Biochemist: The target is acyl-homoserine-lactone synthase from Acinetobacter nosocomialis.

Target sequence: MNIIAGFQNNFSEGLYSKFKSYRYKVFVEHLGWELNCPHNEELDQFDKVDTAYVVAQDRDSNIIGCARLLPTTQPYLLGEIFPQLLNGIPLPCSPEIWELSRFSAVDFSNPPTTASQAVSSPVSIAILQEAINFARAQGAKQLITTSPLGVERLLRAAGFRAHRAGPPMTIDGYSMFACLIDV

Starting minibinder: DFLADLIILFFFSDDWSFSFLNDFDLDELDGVDFSELEEEGYTKEDLKNLLKDEDDEEALEKFFGKHLDFFFEQFPEVEEFFEKNMKFFIFY

The predicted pose of the binder on its target:
């Protein structure tokens, strides 16, 4: 397994193309998210030059996991789409806080058969740790996320320091909350 | 099942106090097959002791998280609940 982290322009055109297709397979096809994106390529308004990504590959260079990192000094997903999750607290806007989104560890050559394999797998933990390492190198002290309820305990069980930034709310049939992860 | 309900409430309850344990009789763990966990050095008494120590939430998190695959195998309803309520995503 090979894990790389970098800004959008640090990725070759070929790898970035595979990455967009992987996100489509995970979030649109596998998870059924109703996203407004081109066929076979998942991108949104937050995928820009100053967006960072984590990409995990198997020995055959197939993508088996990903994450996205956004500085909160620019528009980000929680702030623009789900500000209600902060329950009236001002939106974070700091070089010390980055947003983590579009996280997956689905390997389509060896699909998960249990929720544990998809959520708490060695690949999931490695991608999250690389995201933390990259954010730390950028000066971040915390990551902020939009997560389903249950994730905080899974993160703490895996040894990460997580806590709520706001109370859970129902969004699209899921109980969701803003989660903070210490870097 | 008793342990299944406990695990679901532990991970998905809005109320993270251990007050949910007031509704559970820990002696019901006697009917659970711990043979796989015993190969790793854990006993039913270890779990009962963790559940009684309301000040050691971190240890309970580590125990349930470490053995989640075992609990999914023993209790398919637990795995189904995780799947339905998280659907394999951690960060939107």
């Amino acid at each position: 397994m090979n894990i790389i982290a970098g800004f959008q322009n640090n990725f070759s055109e070929g790898l970035y193309s595979k990455f967009k297709s992987y996100r489509y397979k995970v979030f649109v096809e596998h998870l059924g998210w109703e996203l407004n994106c081109p066929h076979n390529e998942e991108l949104d308004q937050f995928d820009k030059v100053d967006t960072a990504y984590v990409v995990a590959q198997d020995r055959d260079s197939n993508i088996i996991g990903c994450a996205r990192l956004l500085p909160t000094t620019q528009p980000y997903l929680l702030g623009e789409i789900f500000p209600q999750l902060l329950n009236g607290i001002p939106l974070p806007c700091s070089p010390e806080i980055w947003e983590l989104s579009r996280f997956s560890a689905v390997d389509f050559s060896n699909p998960p058969t249990t929720a544990s394999q998809a959520v708490s797998s060695p690949v999931s933990i490695a991608i999250l740790q690389e995201a933390i390492n990259f954010a730390r190198a950028q000066g971040a002290k915390q990551l902020i996320t939009t997560s389903p309820l249950g994730v905080e305990r899974l993160l703490r069980a895996a040894g990460f320091r997580a806590h709520r930034a706001g109370p859970p709310m129902t969004i699209d049939g899921y109980s969701m909350f803003a989660c903070l992860i210490d870097v | 099942d008793f342990l299944a309900d406990l695990i679901i409430l532990f991970f998905f309850s809005d109320d993270w106090s251990f007050s949910f344990l007031n509704d559970f009789d820990l002696d019901e763990l006697d009917g659970v097959d711990f043979s796989e966990l015993e190969e790793e050095g854990y006993t039913k008494e270890d779990l009962k002791n963790l559940l009684k120590d309301e000040d050691d939430e971190e240890a309970l998190e580590k125990f349930f998280g470490k053995h989640l695959d075992f609990f999914f195998e023993q209790f398919p309803e637990v795995e189904e609940f995780f799947e339905k309520n998280m659907k394999f995503f951690i960060f939107y």

All structures and outcomes here are computed predictions, untested by experiment.

What does F10A do in the binder's first helix?

Structural biologist: It probably ranks worse, so the starting design remains the parent. Phe10 rests against target Arg153 and hydrogen-bonds to it through the backbone. Alanine keeps that bond but loses the packing, and binder Glu57 loses its salt bridge to the same arginine. The ring may help hold Arg153 in place.

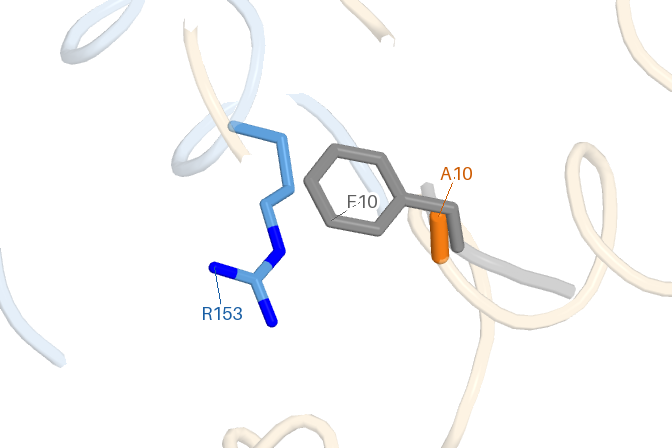
F10A beside target Arg153, with the old side chain gray, the new one orange and the target blue. In every panel, a dashed line is a polar contact in that particular model; the text counts only contacts that most of the models share.

Biochemist: What about F12I/D14W, in that helix and the following loop?

Structural biologist: Predicted binding is reduced, and the pair is dropped. Phe12 lies against target Leu149 and Gly150, while Asp14 only grazes the target. Neither replacement can be placed reliably, so the contacts cannot say which swap is responsible.

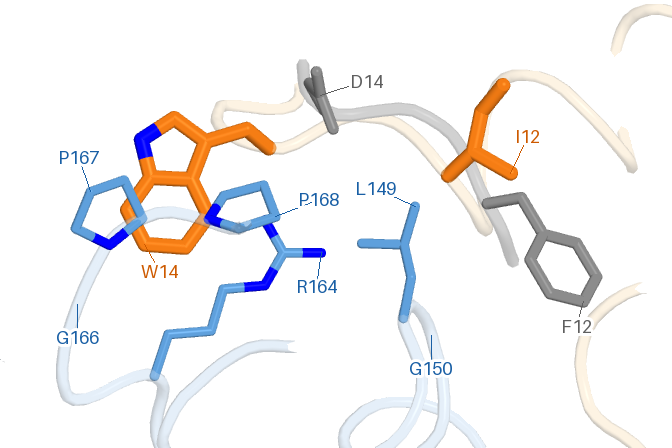
F12I/D14W with target Leu149, Gly150, Arg164 and Pro168.

Biochemist: And Y92F, at the binder's C-terminus?

Structural biologist: Predicted binding is essentially unchanged, and tyrosine stays. Either ring sits against target Trp33, Thr146 and Met176, with backbone hydrogen bonds to Arg102 and Thr146. Phenylalanine trades target Phe82 for Ser147, Pro148 and Tyr174. The hydroxyl seems dispensable in this parent.

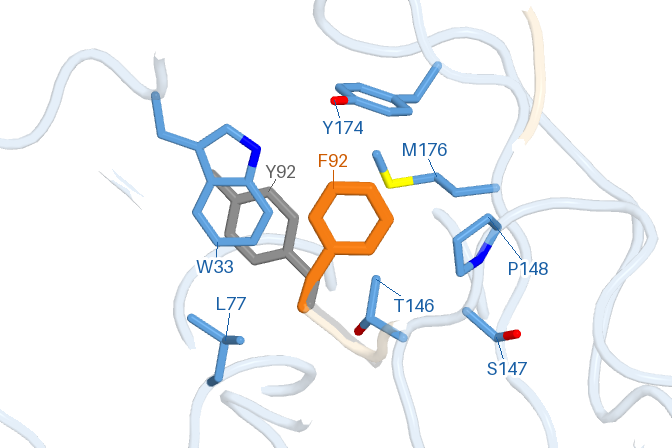
Y92F among target Trp33, Thr146, Pro148, Tyr174 and Met176.

Biochemist: How does E79N fare in the binder's seventh helix?

Structural biologist: It ranks about the same and is not kept. Glu79 brushes target Thr113 and Thr114, whereas the shorter, neutral asparagine settles against Thr114 and hydrogen-bonds to the backbone of Ala115. That bond may merely replace one to water.

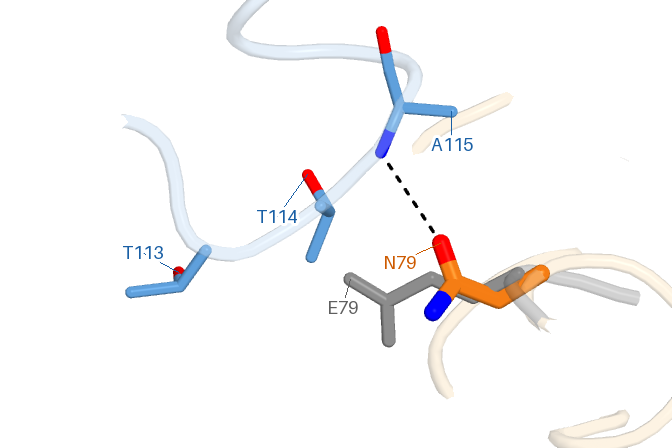
E79N near target Thr113, Thr114 and Ala115.

Biochemist: What happens with W16F, in the loop after the binder's first helix?

Structural biologist: This design ranks better and becomes the parent. Trp16 leans on target Glu152, Arg153 and Arg164, while the smaller phenylalanine hardly reaches Arg153. Elsewhere, binder Glu61 gains packing against target Arg153, and binder Glu83 against target Ala115, though the binder's tail loses some contacts. Perhaps the bulky indole hinders seating, but the contacts offer no clear explanation.

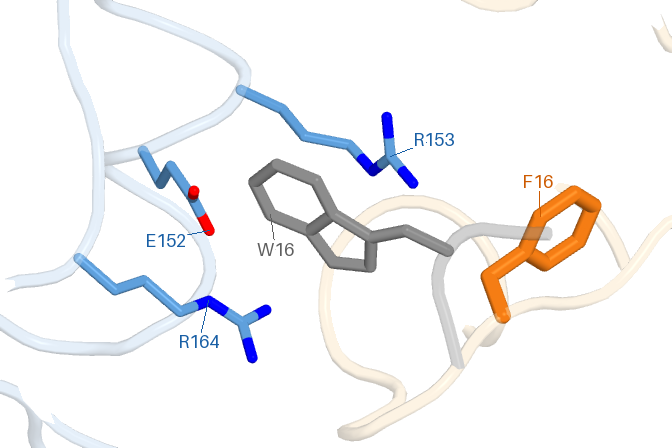
W16F beside target Glu152, Arg153 and Arg164.

Biochemist: And N85W, in the binder's seventh helix?

Structural biologist: It is expected to be a much weaker binder, so asparagine stays. Asn85 skims target Pro148 and Tyr174, and tryptophan is similarly peripheral, near Pro148, Gly173 and Ser175. Binder Phe89 loses target Pro148, and binder Ile90 loses target Phe103. The large ring may disturb the tail without finding a pocket of its own.

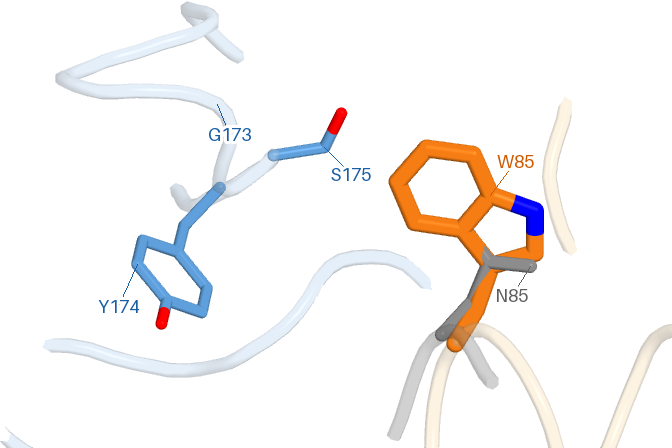
N85W near target Gly173, Tyr174 and Ser175.

Biochemist: What does F10Q give?

Structural biologist: Predicted binding is sharply reduced, and the parent stands. Where Phe10 has packing and a backbone hydrogen bond with target Arg153, glutamine's position is too uncertain to interpret. A flexible amide is plausibly a poor substitute for a flat aromatic face against arginine.

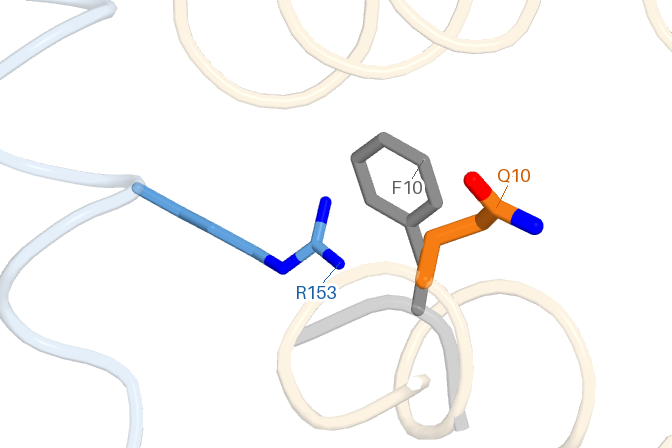
F10Q with target Arg153.

Biochemist: How about K62F, in the binder's sixth helix?

Structural biologist: That design ranks worse and is set aside. Lysine and phenylalanine both make only glancing contact with target Ala157, and contacts elsewhere shift in both directions. My inference is that a surface charge is exchanged for a hydrophobic ring with nowhere to bury itself.

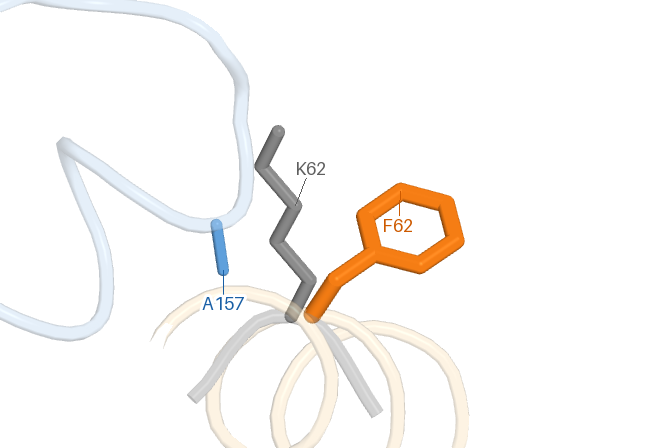
K62F near target Ala157.

Biochemist: What comes of D14M/I90H, in the binder's early loop and its tail?

Structural biologist: Predicted binding is improved, and both swaps enter the parent. Met14 retains aspartate's backbone hydrogen bond to target Arg164 and its contact with Pro168, and its longer, nonpolar side chain also reaches Met169.

Ile90 sits against target Phe103, Val119 and Val151, with a backbone hydrogen bond to Ser147. His90 instead meets target Leu31, Trp33 and Pro148, surfaces that could suit a flat ring. Binder Phe88 also picks up target Val26, suggesting a rearranged tail. Because the swaps arrive together, neither can take the credit alone.

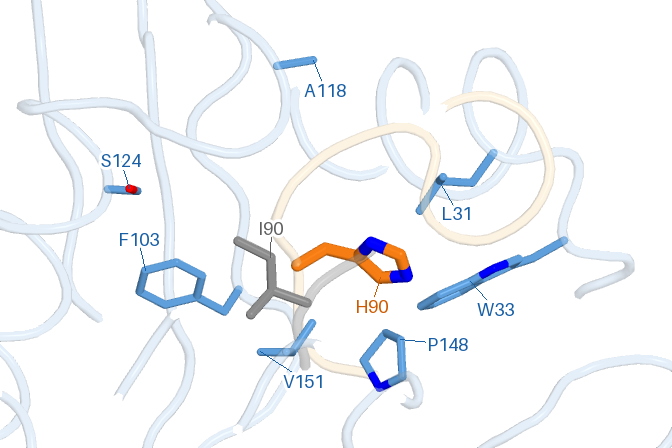
I90H among target Leu31, Trp33, Phe103, Pro148 and Val151.

Biochemist: What does Y92F do in this parent?

Structural biologist: Here it ranks worse, so Tyr92 is retained. Phenylalanine preserves the backbone bonds and the packing with target Trp33, Thr146, Ser147, Pro148 and Met176, even adding Tyr174. Farther away, binder Phe11 loses its backbone hydrogen bond with target Gly150. The local contacts don't explain the decline, but a swap that is neutral in one parent need not be neutral in another.

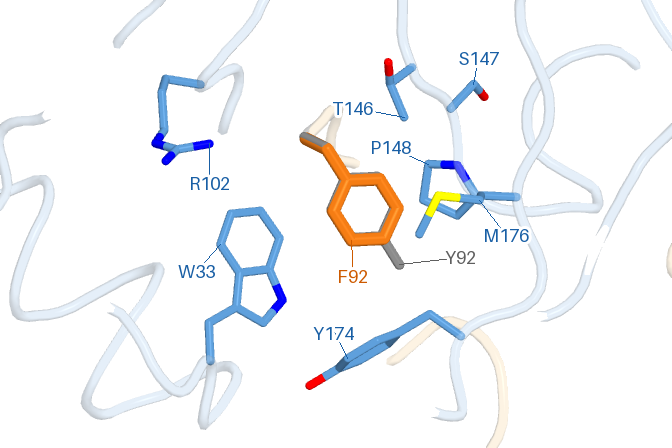
Y92F with target Trp33, Arg102, Thr146, Tyr174 and Met176.

Biochemist: And next door in the binder, F91E?

Structural biologist: It ranks far worse and is discarded. Phe91 nestles among target Leu100, Phe103, Thr145, Ser147, Val151 and Leu155, pairing its backbone with that of Phe103. Glutamate has no dependable placement. Burying a carboxylate in this largely hydrophobic pocket would probably be costly, on top of losing the ring.

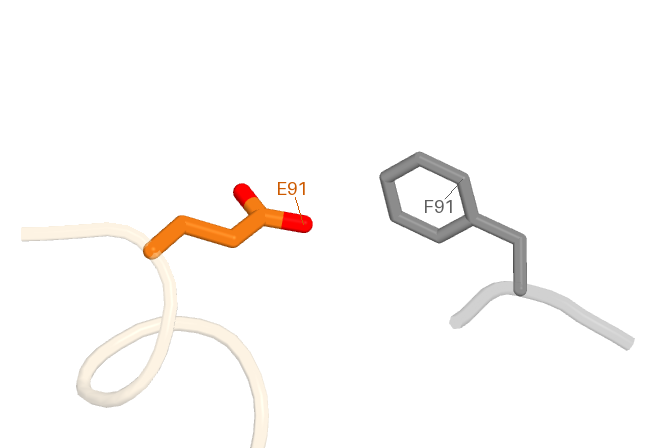
F91E, with the old binder laid onto the new pose and no target residue close enough to draw.

Biochemist: How does F10E compare with the parent?

Structural biologist: A weaker binder is expected, so Phe10 stays. Glutamate makes no consistent target contact, giving up both the packing and the backbone bond to target Arg153, which now bonds to the backbone of binder Phe11. Despite the opposite charges, Glu10 forms no stable salt bridge. Together with alanine and glutamine, this suggests that the ring is what suits the site.

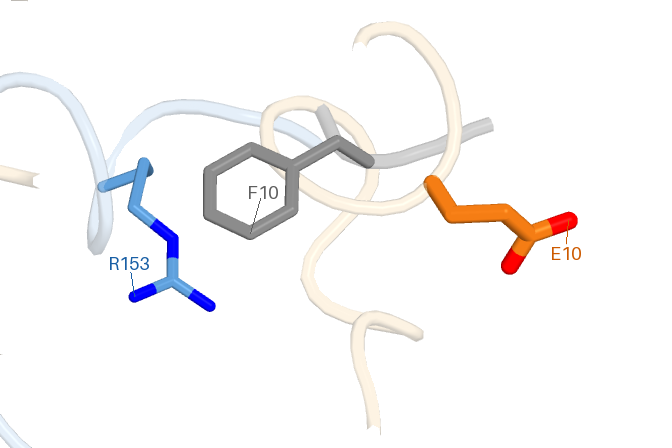
F10E with target Arg153.

Biochemist: What about F12R/M14L?

Structural biologist: Predicted binding is greatly reduced, and neither swap is kept. In the parent, Phe12 just brushes target Leu149, while Met14 engages target Arg164, Pro168 and Met169. The new residues cannot be located with confidence. Arginine might be unwelcome near target Arg153, or branched leucine might fit less well than methionine, but these possibilities cannot be separated.

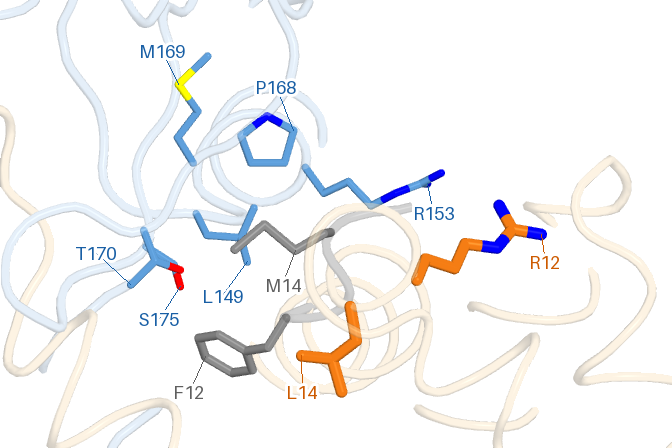
F12R/M14L with target Leu149, Arg153, Pro168 and Met169.

Biochemist: And M86L, where the binder's tail begins?

Structural biologist: It ranks slightly better and is carried forward. Met86 touches target Val119, Gly150, Val151 and Leu154. Leucine keeps the valines and exchanges the others for Pro148, while binder Phe12 regains target Gly150. A less flexible hydrophobic side chain may fit this patch a little more neatly.

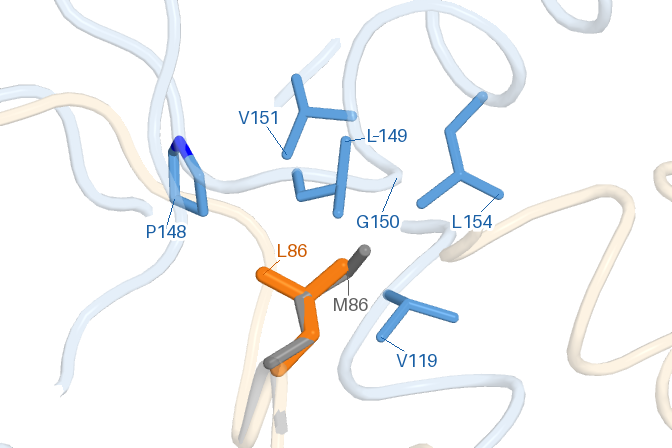
M86L among target Val119, Pro148, Gly150, Val151 and Leu154.

Biochemist: Which design is best overall?

Structural biologist: The one carrying D14M/W16F/M86L/I90H. It ranks far better than the start, and its interface is predicted with confidence.

Final sequence: DFLADLIILFFFSMDFSFSFLNDFDLDELDGVDFSELEEEGYTKEDLKNLLKDEDDEEALEKFFGKHLDFFFEQFPEVEEFFEKNLKFFHFY

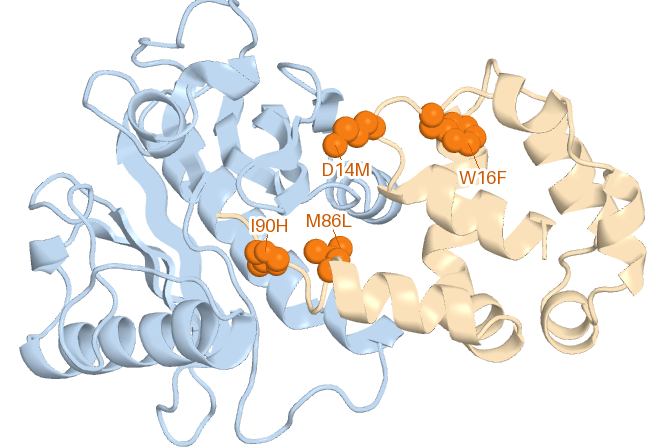
The final complex, with the target pale blue, the binder pale orange and the side chains that differ from the start as orange spheres.

Biochemist: So what does this target want from a binder?

Structural biologist: The predictions favor an aromatic-rich tail that combines side-chain packing with backbone hydrogen bonds to target Arg102, Phe103, Ala118 and Thr146. Binder Phe89 and Phe91 share the hydrophobic region around target Phe103, Val151 and Leu155, while binder Phe88 covers target Val26 and Leu31. Binder His90 and Tyr92 meet target Trp33 and Pro148, and leucine has a slight edge over methionine at binder position 86.

A second patch centers on target Arg153, with packing from binder Phe10 and Phe11 and salt bridges from binder Glu57 and Glu61. Nearby in the binder, the predictions favor keeping Phe12, phenylalanine over tryptophan at 16, and methionine at 14, the last supported only in combination with His90. Binder Asp69 and Phe72 add contacts at target Ser116, though no swap tests them.

The predictions argue against replacing the binder's ring at 10 with a small or polar side chain, putting an acid at 91, or adding large aromatics at the peripheral positions 62 and 85.